The target, a BolA protein family transcriptional regulator from Gammaproteobacteria, poses a problem of mixed chemistry. Its exposed strands set acidic and basic side chains beside small hydrophobic ones, so a binder must cover the greasy patches while accommodating charges of both signs.

Target sequence: MTKDQIRDLIQAGLPNAQVDVRGDDGQHFEAVVICPDFAGKMPIAQHRMVYATLGDKMGRDIHALQLTTRAAP

Starting nanobody: QVQLVESGGGLVQAGGSLRLSCAASESTLSDYVVGWFRQAPGPEREFVATIFWDGSITYYRNSVKGRFTISRDNAKNTVYLQMNNMKPEDTAVYYCAADRRAAFGDPEDYKYWGQGTQVTVSS

Here is the predicted structure of the unmutated complex.
């Protein structure tokens, strides 16, 4: 998968989010997801919400994804 | 390694505008989060603005929101800070900084730093 495909999947599943993805080698990705829907949730719950947007592609088509999640900037 | 060079600093009248540039000649800057920081007389570098890899996330110090705009042109390997409606309190040395990982307003998150460019706003 490309970084743009990952960004689009996350954005589609979290419409209120701001999303940016780095993936210079097409194998190791980093995503930043800023979403007001994360407010009041622990980091593990926020990460689970992001992983839900990617479904089974995580692990199959996405080898490594590092997440940074925040309710606000 | 990343070598950052700021340009575009100078003297401007209050209410005026300046555009700063941060360029890297030997590294692909699009792989980096880039931030602008400033240092007035005193010990602390103050966060100004940050832009993420493709430019879809930007983050500003509250006192510059609506006056300053950070942008990037990854084809030119350059990040810009457009500073409008400038005030005397904007007087400082401005530094660009970069890091590969997600980074926000904390200068400790940034690994690479430029040498700085002086900005002076006269009344």
């Amino acid at each position: 998968m490309t970084k743009d495909q990952i960004r689009d999947l996350i954005q589609a599943g979290l419409p209120n989010a701001q999303v940016d993805v780095r993936g210079d080698d097409g194998q190791h990705f980093e995503a930043v997801v800023i979403c007001p829907d994360f407010a009041g949730k622990m980091p593990i719950a926020q990460h689970r919400m992001v992983y839900a947007t990617l479904g089974d592609k995580m692990g199959r088509d996405i080898h490594a994804l590092q997440l940074t999640t925040r309710a606000a900037p | 390694q990343v070598q950052l060079v700021e340009s575009g600093g100078g003297l401007v009248q209050a209410g005026g505008s300046l555009r700063l540039s941060c360029a890297a000649s030997e590294s692909t800057l699009s792989d980096y989060v880039v931030g602008w920081f400033r240092q007035a007389p005193g010990p602390e570098r103050e966060f100004v603005a940050t832009i993420f890899w493709d430019g879809s996330i930007t983050y500003y110090r509250n006192s510059v929101k609506g006056r300053f705009t950070i942008s990037r042109d990854n084809a030119k390997n350059t990040v810009y800070l457009q500073m409008n409606n400038m005030k005397p309190e904007d007087t400082a040395v401005y530094y660009c900084a970069a890091d590969r990982r997600a980074a926000f307003g904390d200068p400790e998150d940034y690994k690479y730093w430029g040498q700085g460019t002086q900005v002076t706003v006269s009344s």

Every structure and outcome here is a computational prediction, untested in the laboratory. Residues are numbered sequentially along each chain, not by an antibody scheme. Mutations are always in the binder, and each mutant is compared with the template, the best design so far.

## Mutant 1

Problem: What does Ser56Asp/Tyr59Arg do in CDR2?

Solution: It gives a predicted loss, with no reliable binding pose. Ser56 only grazes target Arg7 and Gln18 through Asp20, while Tyr59 rests on target Pro73. A new acid near Asp20 may be repelled, but either mutation could be responsible.

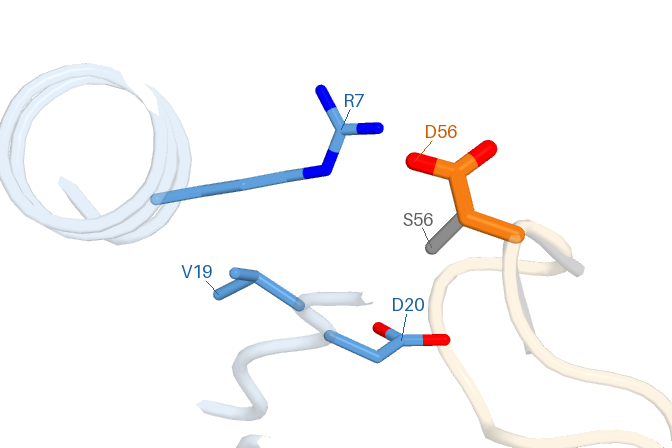
Ser56Asp is overlaid on the template's pose near target Arg7, Val19 and Asp20, with the old side chain gray, the new one orange and target residues blue. These views use one predicted model apiece and draw its polar contacts as dashes; the text goes by what most predictions agree on, which may be fewer bonds.

## Mutant 2

Problem: How does Trp53Leu/Arg100Trp, spanning CDR2 and CDR3, fare?

Solution: The predicted loss is large, and the pose becomes uncertain. Trp53 covers target Asp20, Val21, Arg22, Glu30 and Val32, a span leucine probably cannot match. Arg100, whose backbone hydrogen-bonds to target Arg22, changes too, so the blame cannot be assigned.

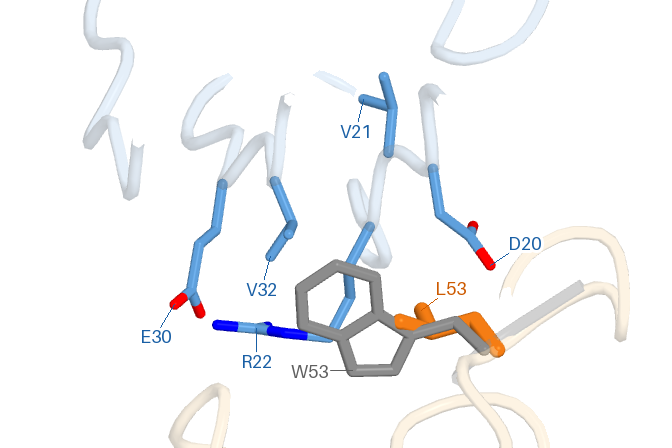
Trp53Leu is overlaid on the template's pose, with target Asp20 through Arg22, Glu30 and Val32.

## Mutant 3

Problem: What follows from the adjacent mutations Trp53Val/Asp54His?

Solution: A large predicted loss follows, without a dependable pose. Valine offers far less surface than the tryptophan ring, and histidine cannot reproduce the salt bridge from Asp54 to target Arg7. Their separate costs are unknown.

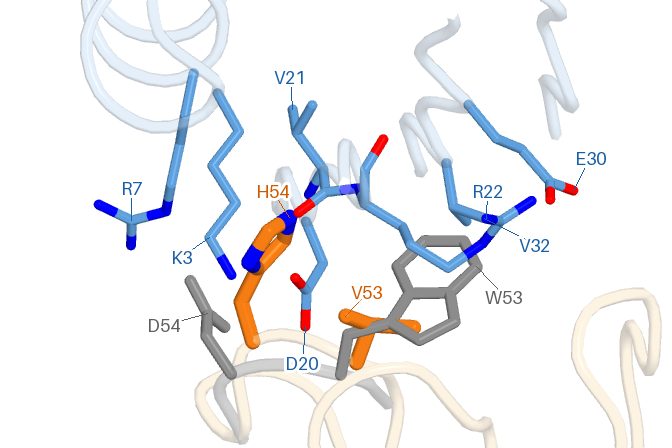
Trp53Val/Asp54His is overlaid on the template's pose near target Arg7, Asp20, Arg22 and Val32.

## Mutant 4

Problem: What happens when Trp53Met/Phe104Thr replaces two aromatics?

Solution: The mutant takes a large predicted loss and cannot be placed with confidence. Flexible methionine may be a poor substitute for the flat ring across the target's strands, and threonine is much smaller than Phe104, which lies against target Arg70.

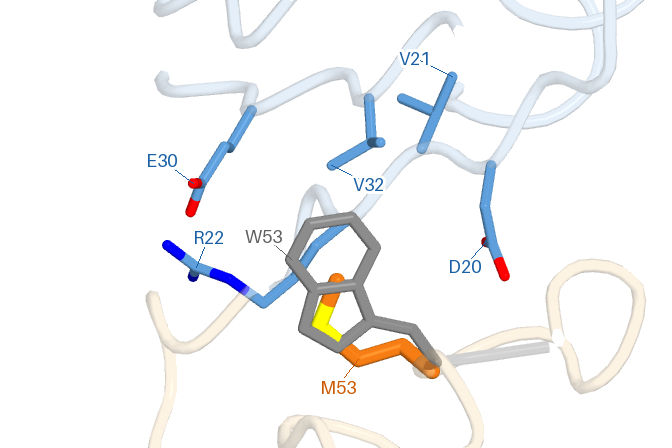
Trp53Met is overlaid on the template's pose, with target Asp20 through Arg22, Glu30 and Val32.

## Mutant 5

Problem: How does Asp31Glu/Asp54Ile, in CDR1 and CDR2, compare?

Solution: It brings a predicted gain and becomes the template. Asp54 pairs with target Arg7 but also sits near the like charge of target Asp20. Ile54 gives up the salt bridge, removes that repulsion and packs against target Lys3 and Arg7, keeping the backbone hydrogen bond to Asp20.

Glu31 remains close to acidic target Asp24, but now packs against it and adds a backbone hydrogen bond to target Arg22. Binder Ala102 loses contact with target Thr68. Either mutation, or both, may supply the gain.

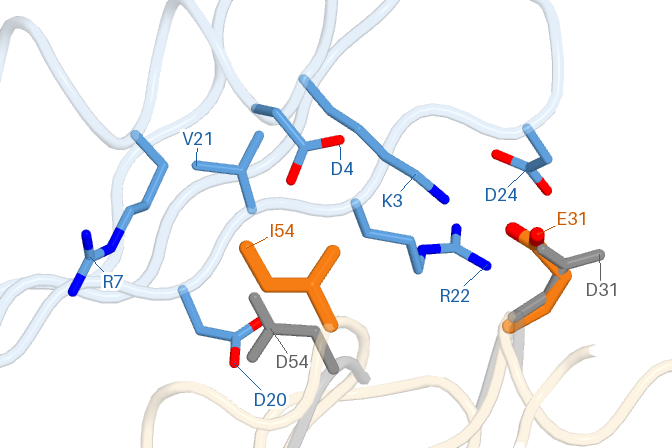
Asp31Glu/Asp54Ile is shown with target Lys3, Arg7, Asp20, Arg22 and Asp24.

## Mutant 6

Problem: What is the effect of Glu31Asp/Ile57Met?

Solution: The effect is a large predicted loss. Asp31 no longer packs against target Asp24. Met57 still covers the target's strands and reaches Ile34, but lacks the backbone hydrogen bond from Ile57 to target Asp20. Binder Ser56 also loses bonds to target Val19 and Asp20, suggesting a shift in CDR2 that new CDR3 contacts do not offset.

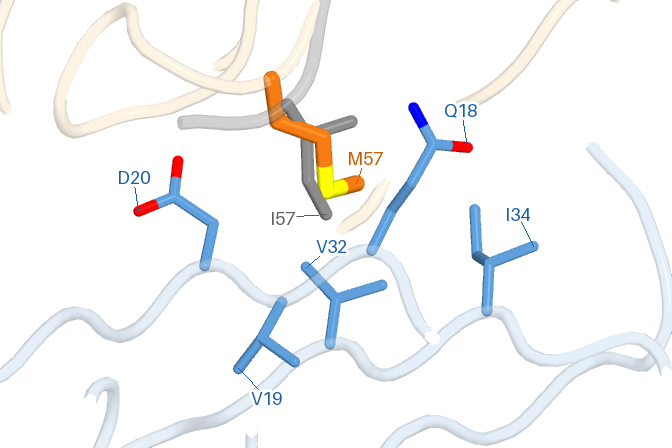
Ile57Met is shown with target Gln18 through Asp20, Val32 and Ile34.

## Mutant 7

Problem: How do the conservative mutations Ile57Leu/Arg100Lys behave?

Solution: Together they cause a large predicted loss, leaving no trustworthy pose. Ile57 fits against target Gln18, Val19, Asp20 and Val32, and in this template Arg100 forms a salt bridge with target Asp24. Hydrophobicity and charge are preserved, so shape may matter at one or both positions.

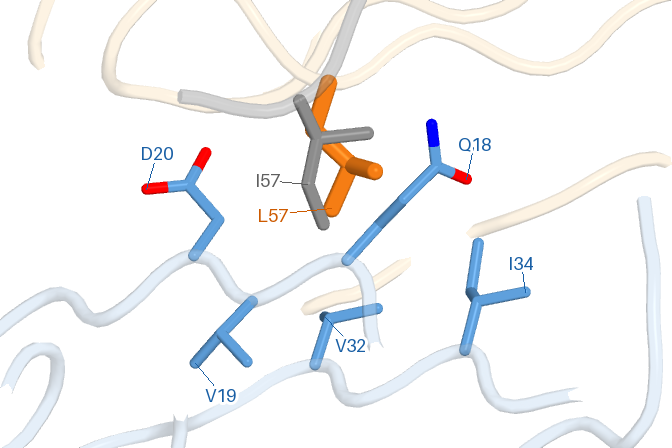
Ile57Leu is shown with target Gln18 through Asp20, Val32 and Ile34.

## Mutant 8

Problem: What does a bigger ring, Tyr59Trp, do?

Solution: The prediction is essentially unchanged, and the template stays. Tyr59 touches target Gln18, Ile34 and Pro73, whereas tryptophan keeps only Pro73, and binder Phe104 also leaves Ile34. These contacts apparently count for little.

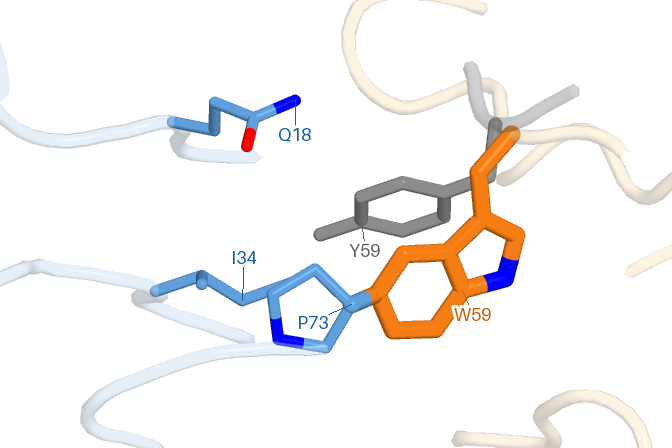
Tyr59Trp is shown with target Gln18, Ile34 and Pro73.

## Mutant 9

Problem: What comes of adding a methyl group through Ser56Thr?

Solution: This single mutation earns a predicted gain and is carried forward. Threonine retains serine's hydrogen bonds to target Asp20 and the backbone of Val19, and adds packing against target Arg7. Elsewhere, Ile54 reaches target Asp4, Glu31 reaches target Gly23, and the Ala102 backbone bonds to target Glu30. The branched side chain may steady the loop while keeping its useful hydroxyl.

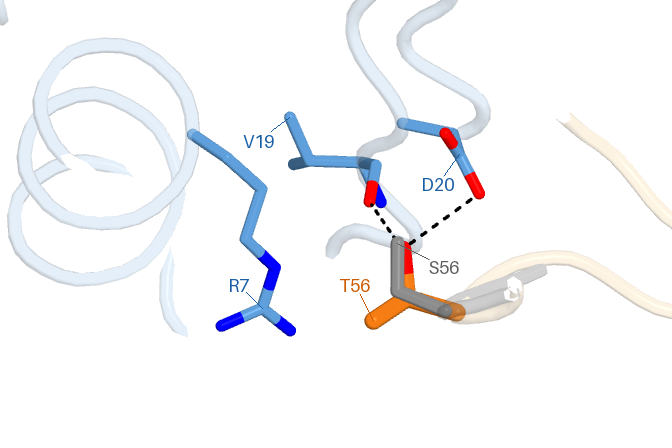
Ser56Thr is shown with target Arg7, Val19 and Asp20.

## Mutant 10

Problem: How does the binder respond to Gly55Thr/Arg100His?

Solution: It suffers a large predicted loss, and no clear pose emerges. The backbones of Gly55 and Arg100 bond to target Asp20 and Arg22, respectively. Glycine may allow a turn that threonine strains, though the histidine could also be responsible.

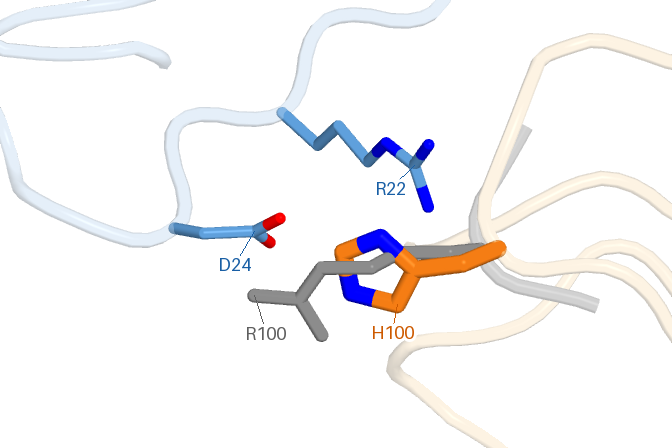
Arg100His is shown with target Arg22 and Asp24.

## Mutant 11

Problem: Where does Trp53Ala/Phe104Glu leave the design?

Solution: It ends with a large predicted loss and an unresolved pose. Alanine removes the binder's broadest side-chain contact. Glutamate might in principle pair with target Arg70, but it replaces a ring that packs against both Arg70 and hydrophobic Ile34.

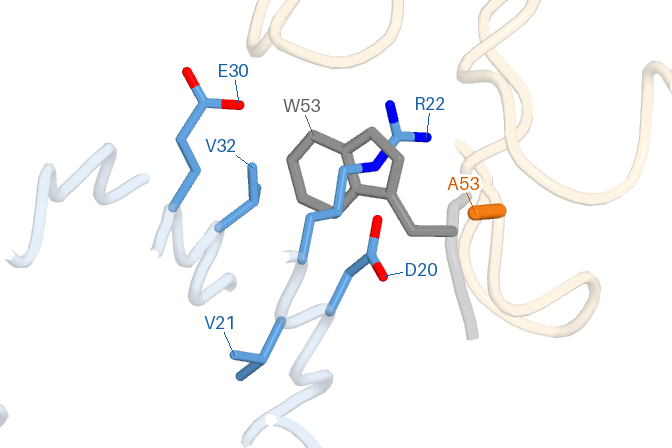
Trp53Ala is overlaid on the template's pose, with target Asp20 through Arg22, Glu30 and Val32.

## Mutant 12

Problem: What does Ile54Pro do to CDR2?

Solution: Proline alone produces a large predicted loss, with no convincing pose. Ile54 packs against target Lys3, Asp4, Arg7 and Val21, and its backbone bonds to target Asp20. Proline has no amide hydrogen to donate and restricts the backbone, so it probably disrupts both the bond and the packing.

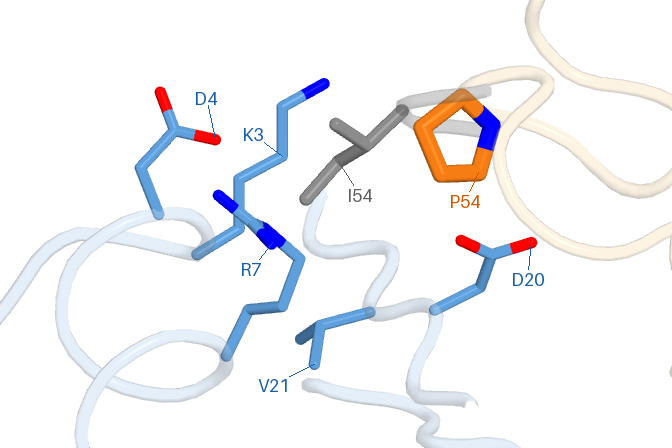
Ile54Pro is shown with target Lys3, Asp4, Arg7, Asp20 and Val21.

## Mutant 13

Problem: How does Tyr59Gln/Asp106Glu, in CDR2 and CDR3, perform?

Solution: The pair yields a predicted gain and becomes the template. Gln59 only brushes target Ile34 and Pro73, where tyrosine rested on Pro73, and neither acid at position 106 makes lasting contact. Binder Phe104 trades target Ile34 for Thr68. The contacts do not clearly explain the gain.

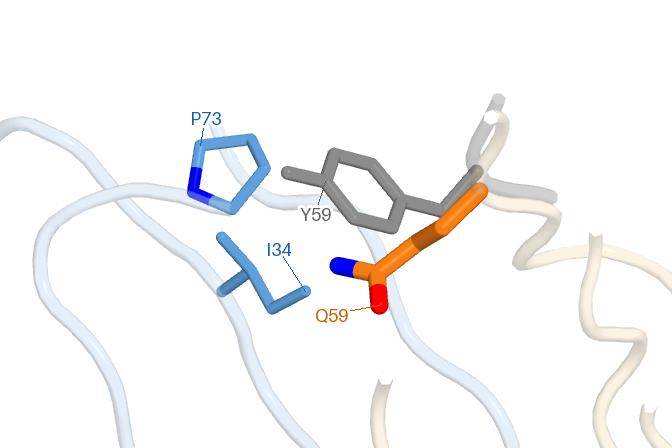
Tyr59Gln is shown with target Ile34 and Pro73.

## Mutant 14

Problem: What results from Thr28Glu/Phe52Tyr, in CDR1 and CDR2?

Solution: A large predicted loss results. Tyr52 packs against target Asp20 and Val32 just as phenylalanine does, while Glu28 loses threonine's faint contact with target Asp24. Binder Ser30 loses its hydrogen bond to Asp24, and Glu31 leaves target Gly23, although it gains a salt bridge with target Lys3. The added acid may displace CDR1, but the new hydroxyl cannot be ruled out.

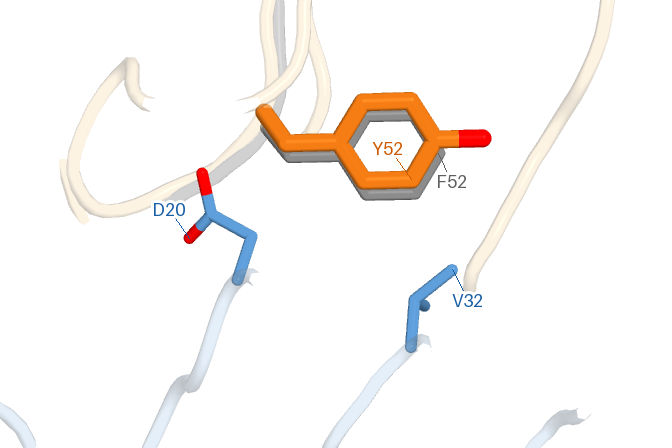
Phe52Tyr is shown with target Asp20 and Val32.

## Mutant 15

Problem: What happens when Glu31Trp/Ile57His introduces two rings?

Solution: The predicted loss is large, and the pose is left in doubt. Glu31 now forms a salt bridge with target Arg22 and bonds to the backbone of Gly23 and Asp24, a network tryptophan cannot reproduce. Polar histidine may also suit target Val32 and Ile34 less well than isoleucine.

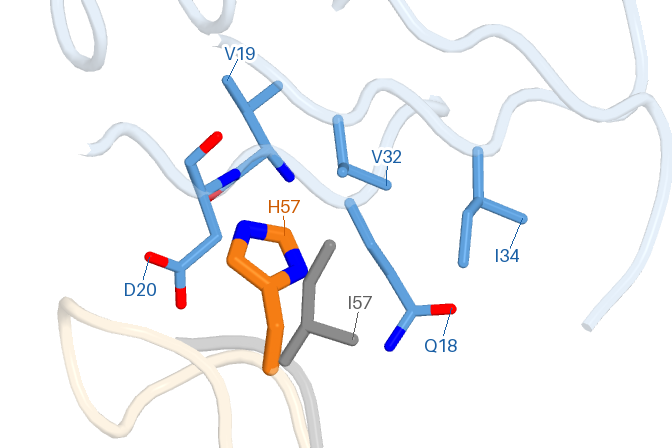
Ile57His is overlaid on the template's pose, with target Gln18 through Asp20, Val32 and Ile34.

## Mutant 16

Problem: How do two leucines, Gly55Leu/Phe104Leu, fare?

Solution: They incur a large predicted loss, with no settled pose. A side chain at position 55 may again disturb the turn beside target Asp20. Leu104 stays hydrophobic but lacks the flat face that Phe104 lays on target Val32, Thr68 and Arg70.

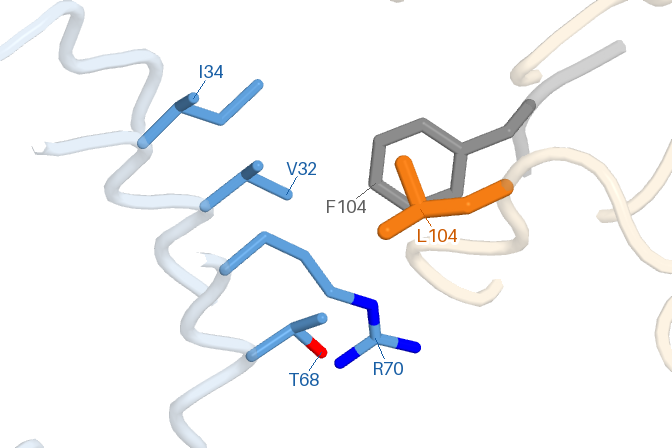
Phe104Leu is shown with target Val32, Ile34, Thr68 and Arg70.

## Mutant 17

Problem: What is the outcome of Phe52Lys/Arg100Tyr?

Solution: This is a large predicted loss, lacking a credible pose. Lysine could complement target Asp20, but it removes the ring covering target Val32. Tyrosine removes a like charge near target Arg22, yet may disturb the packing and backbone bond that Arg100 makes there.

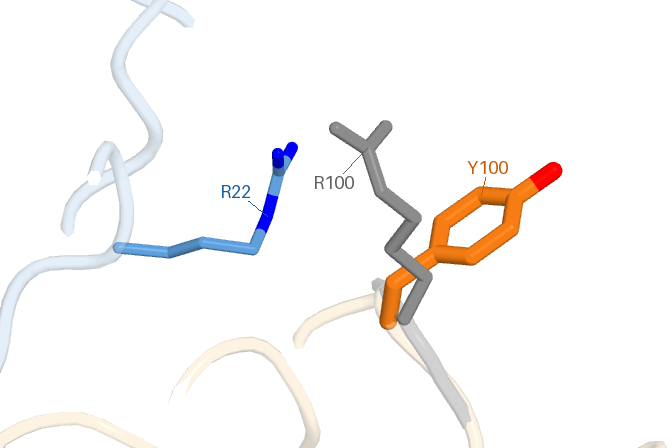
Arg100Tyr is overlaid on the template's pose beside target Arg22.

## Mutant 18

Problem: What does trimming one carbon with Ile57Val do?

Solution: It leads to a predicted loss. Valine keeps the backbone bond to target Asp20 and most of the packing, but no longer reaches target Ile34. Binder Ser30 and Glu31 also lose hydrogen bonds to target Asp24 and Gly23, respectively. Isoleucine's extra length may help seat the whole binder.

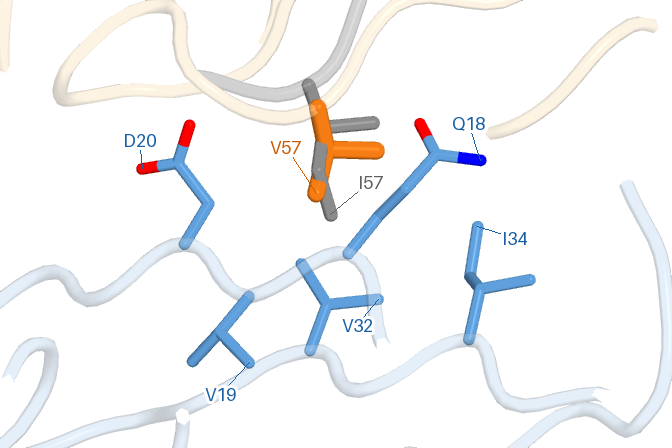
Ile57Val is shown with target Gln18 through Asp20, Val32 and Ile34.

## Mutant 19

Problem: How does Ile57Glu/Arg101Met, in CDR2 and CDR3, turn out?

Solution: It shows a large predicted loss, and its placement is unreliable. Glutamate would put an acid beside target Asp20 and hydrophobic Val32 and Ile34. Methionine removes the salt bridge from Arg101 to target Glu30. Either could be costly.

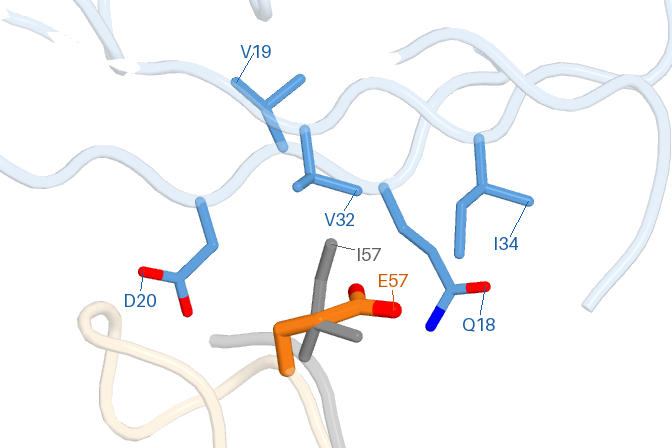
Ile57Glu is overlaid on the template's pose, with target Gln18 through Asp20, Val32 and Ile34.

## What this target wants

The best design is mutant 13, carrying Asp31Glu/Asp54Ile/Ser56Thr/Tyr59Gln/Asp106Glu. It has a confidently modelled interface and represents a large predicted gain over the start.

Final nanobody: QVQLVESGGGLVQAGGSLRLSCAASESTLSEYVVGWFRQAPGPEREFVATIFWIGTITQYRNSVKGRFTISRDNAKNTVYLQMNNMKPEDTAVYYCAADRRAAFGEPEDYKYWGQGTQVTVSS

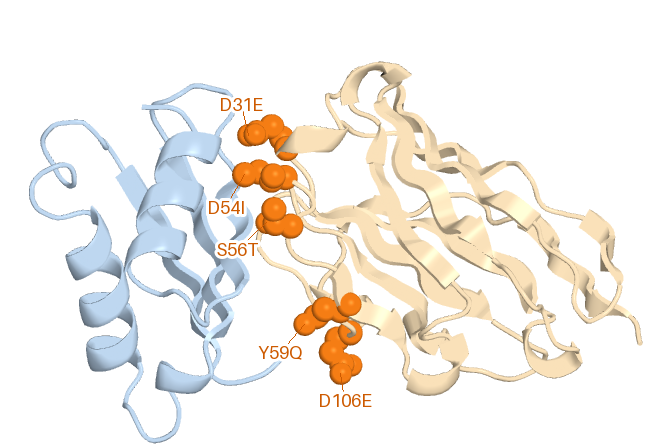
The final complex has the target in pale blue, the binder in pale orange and side chains that differ from the start as orange spheres.

The predictions favor a CDR2 that surrounds target Asp20 with backbone hydrogen bonds from binder positions 53 through 57. They favor aromatic Phe52 and Trp53 over target Val32, hydrophobic Ile54 against the target's helix, a small glycine at 55, threonine's branched hydroxyl side chain at 56, and an isoleucine at 57 long enough to reach target Ile34. Position 59 does not appear to need a ring.

On the flanks, the favored design uses Ser30 and Glu31 to engage target Arg22 through Asp24, Arg100 against target Arg22, Arg101 to pair with target Glu30, and aromatic Phe104 over target Val32, Thr68 and Arg70.

The clearest predicted warnings are against proline at 54 and shortening Ile57, both tested alone. Evidence from paired mutations also argues, less directly, against shrinking Trp53 or Phe104, replacing Gly55 or Arg100, and placing acids near target Asp20.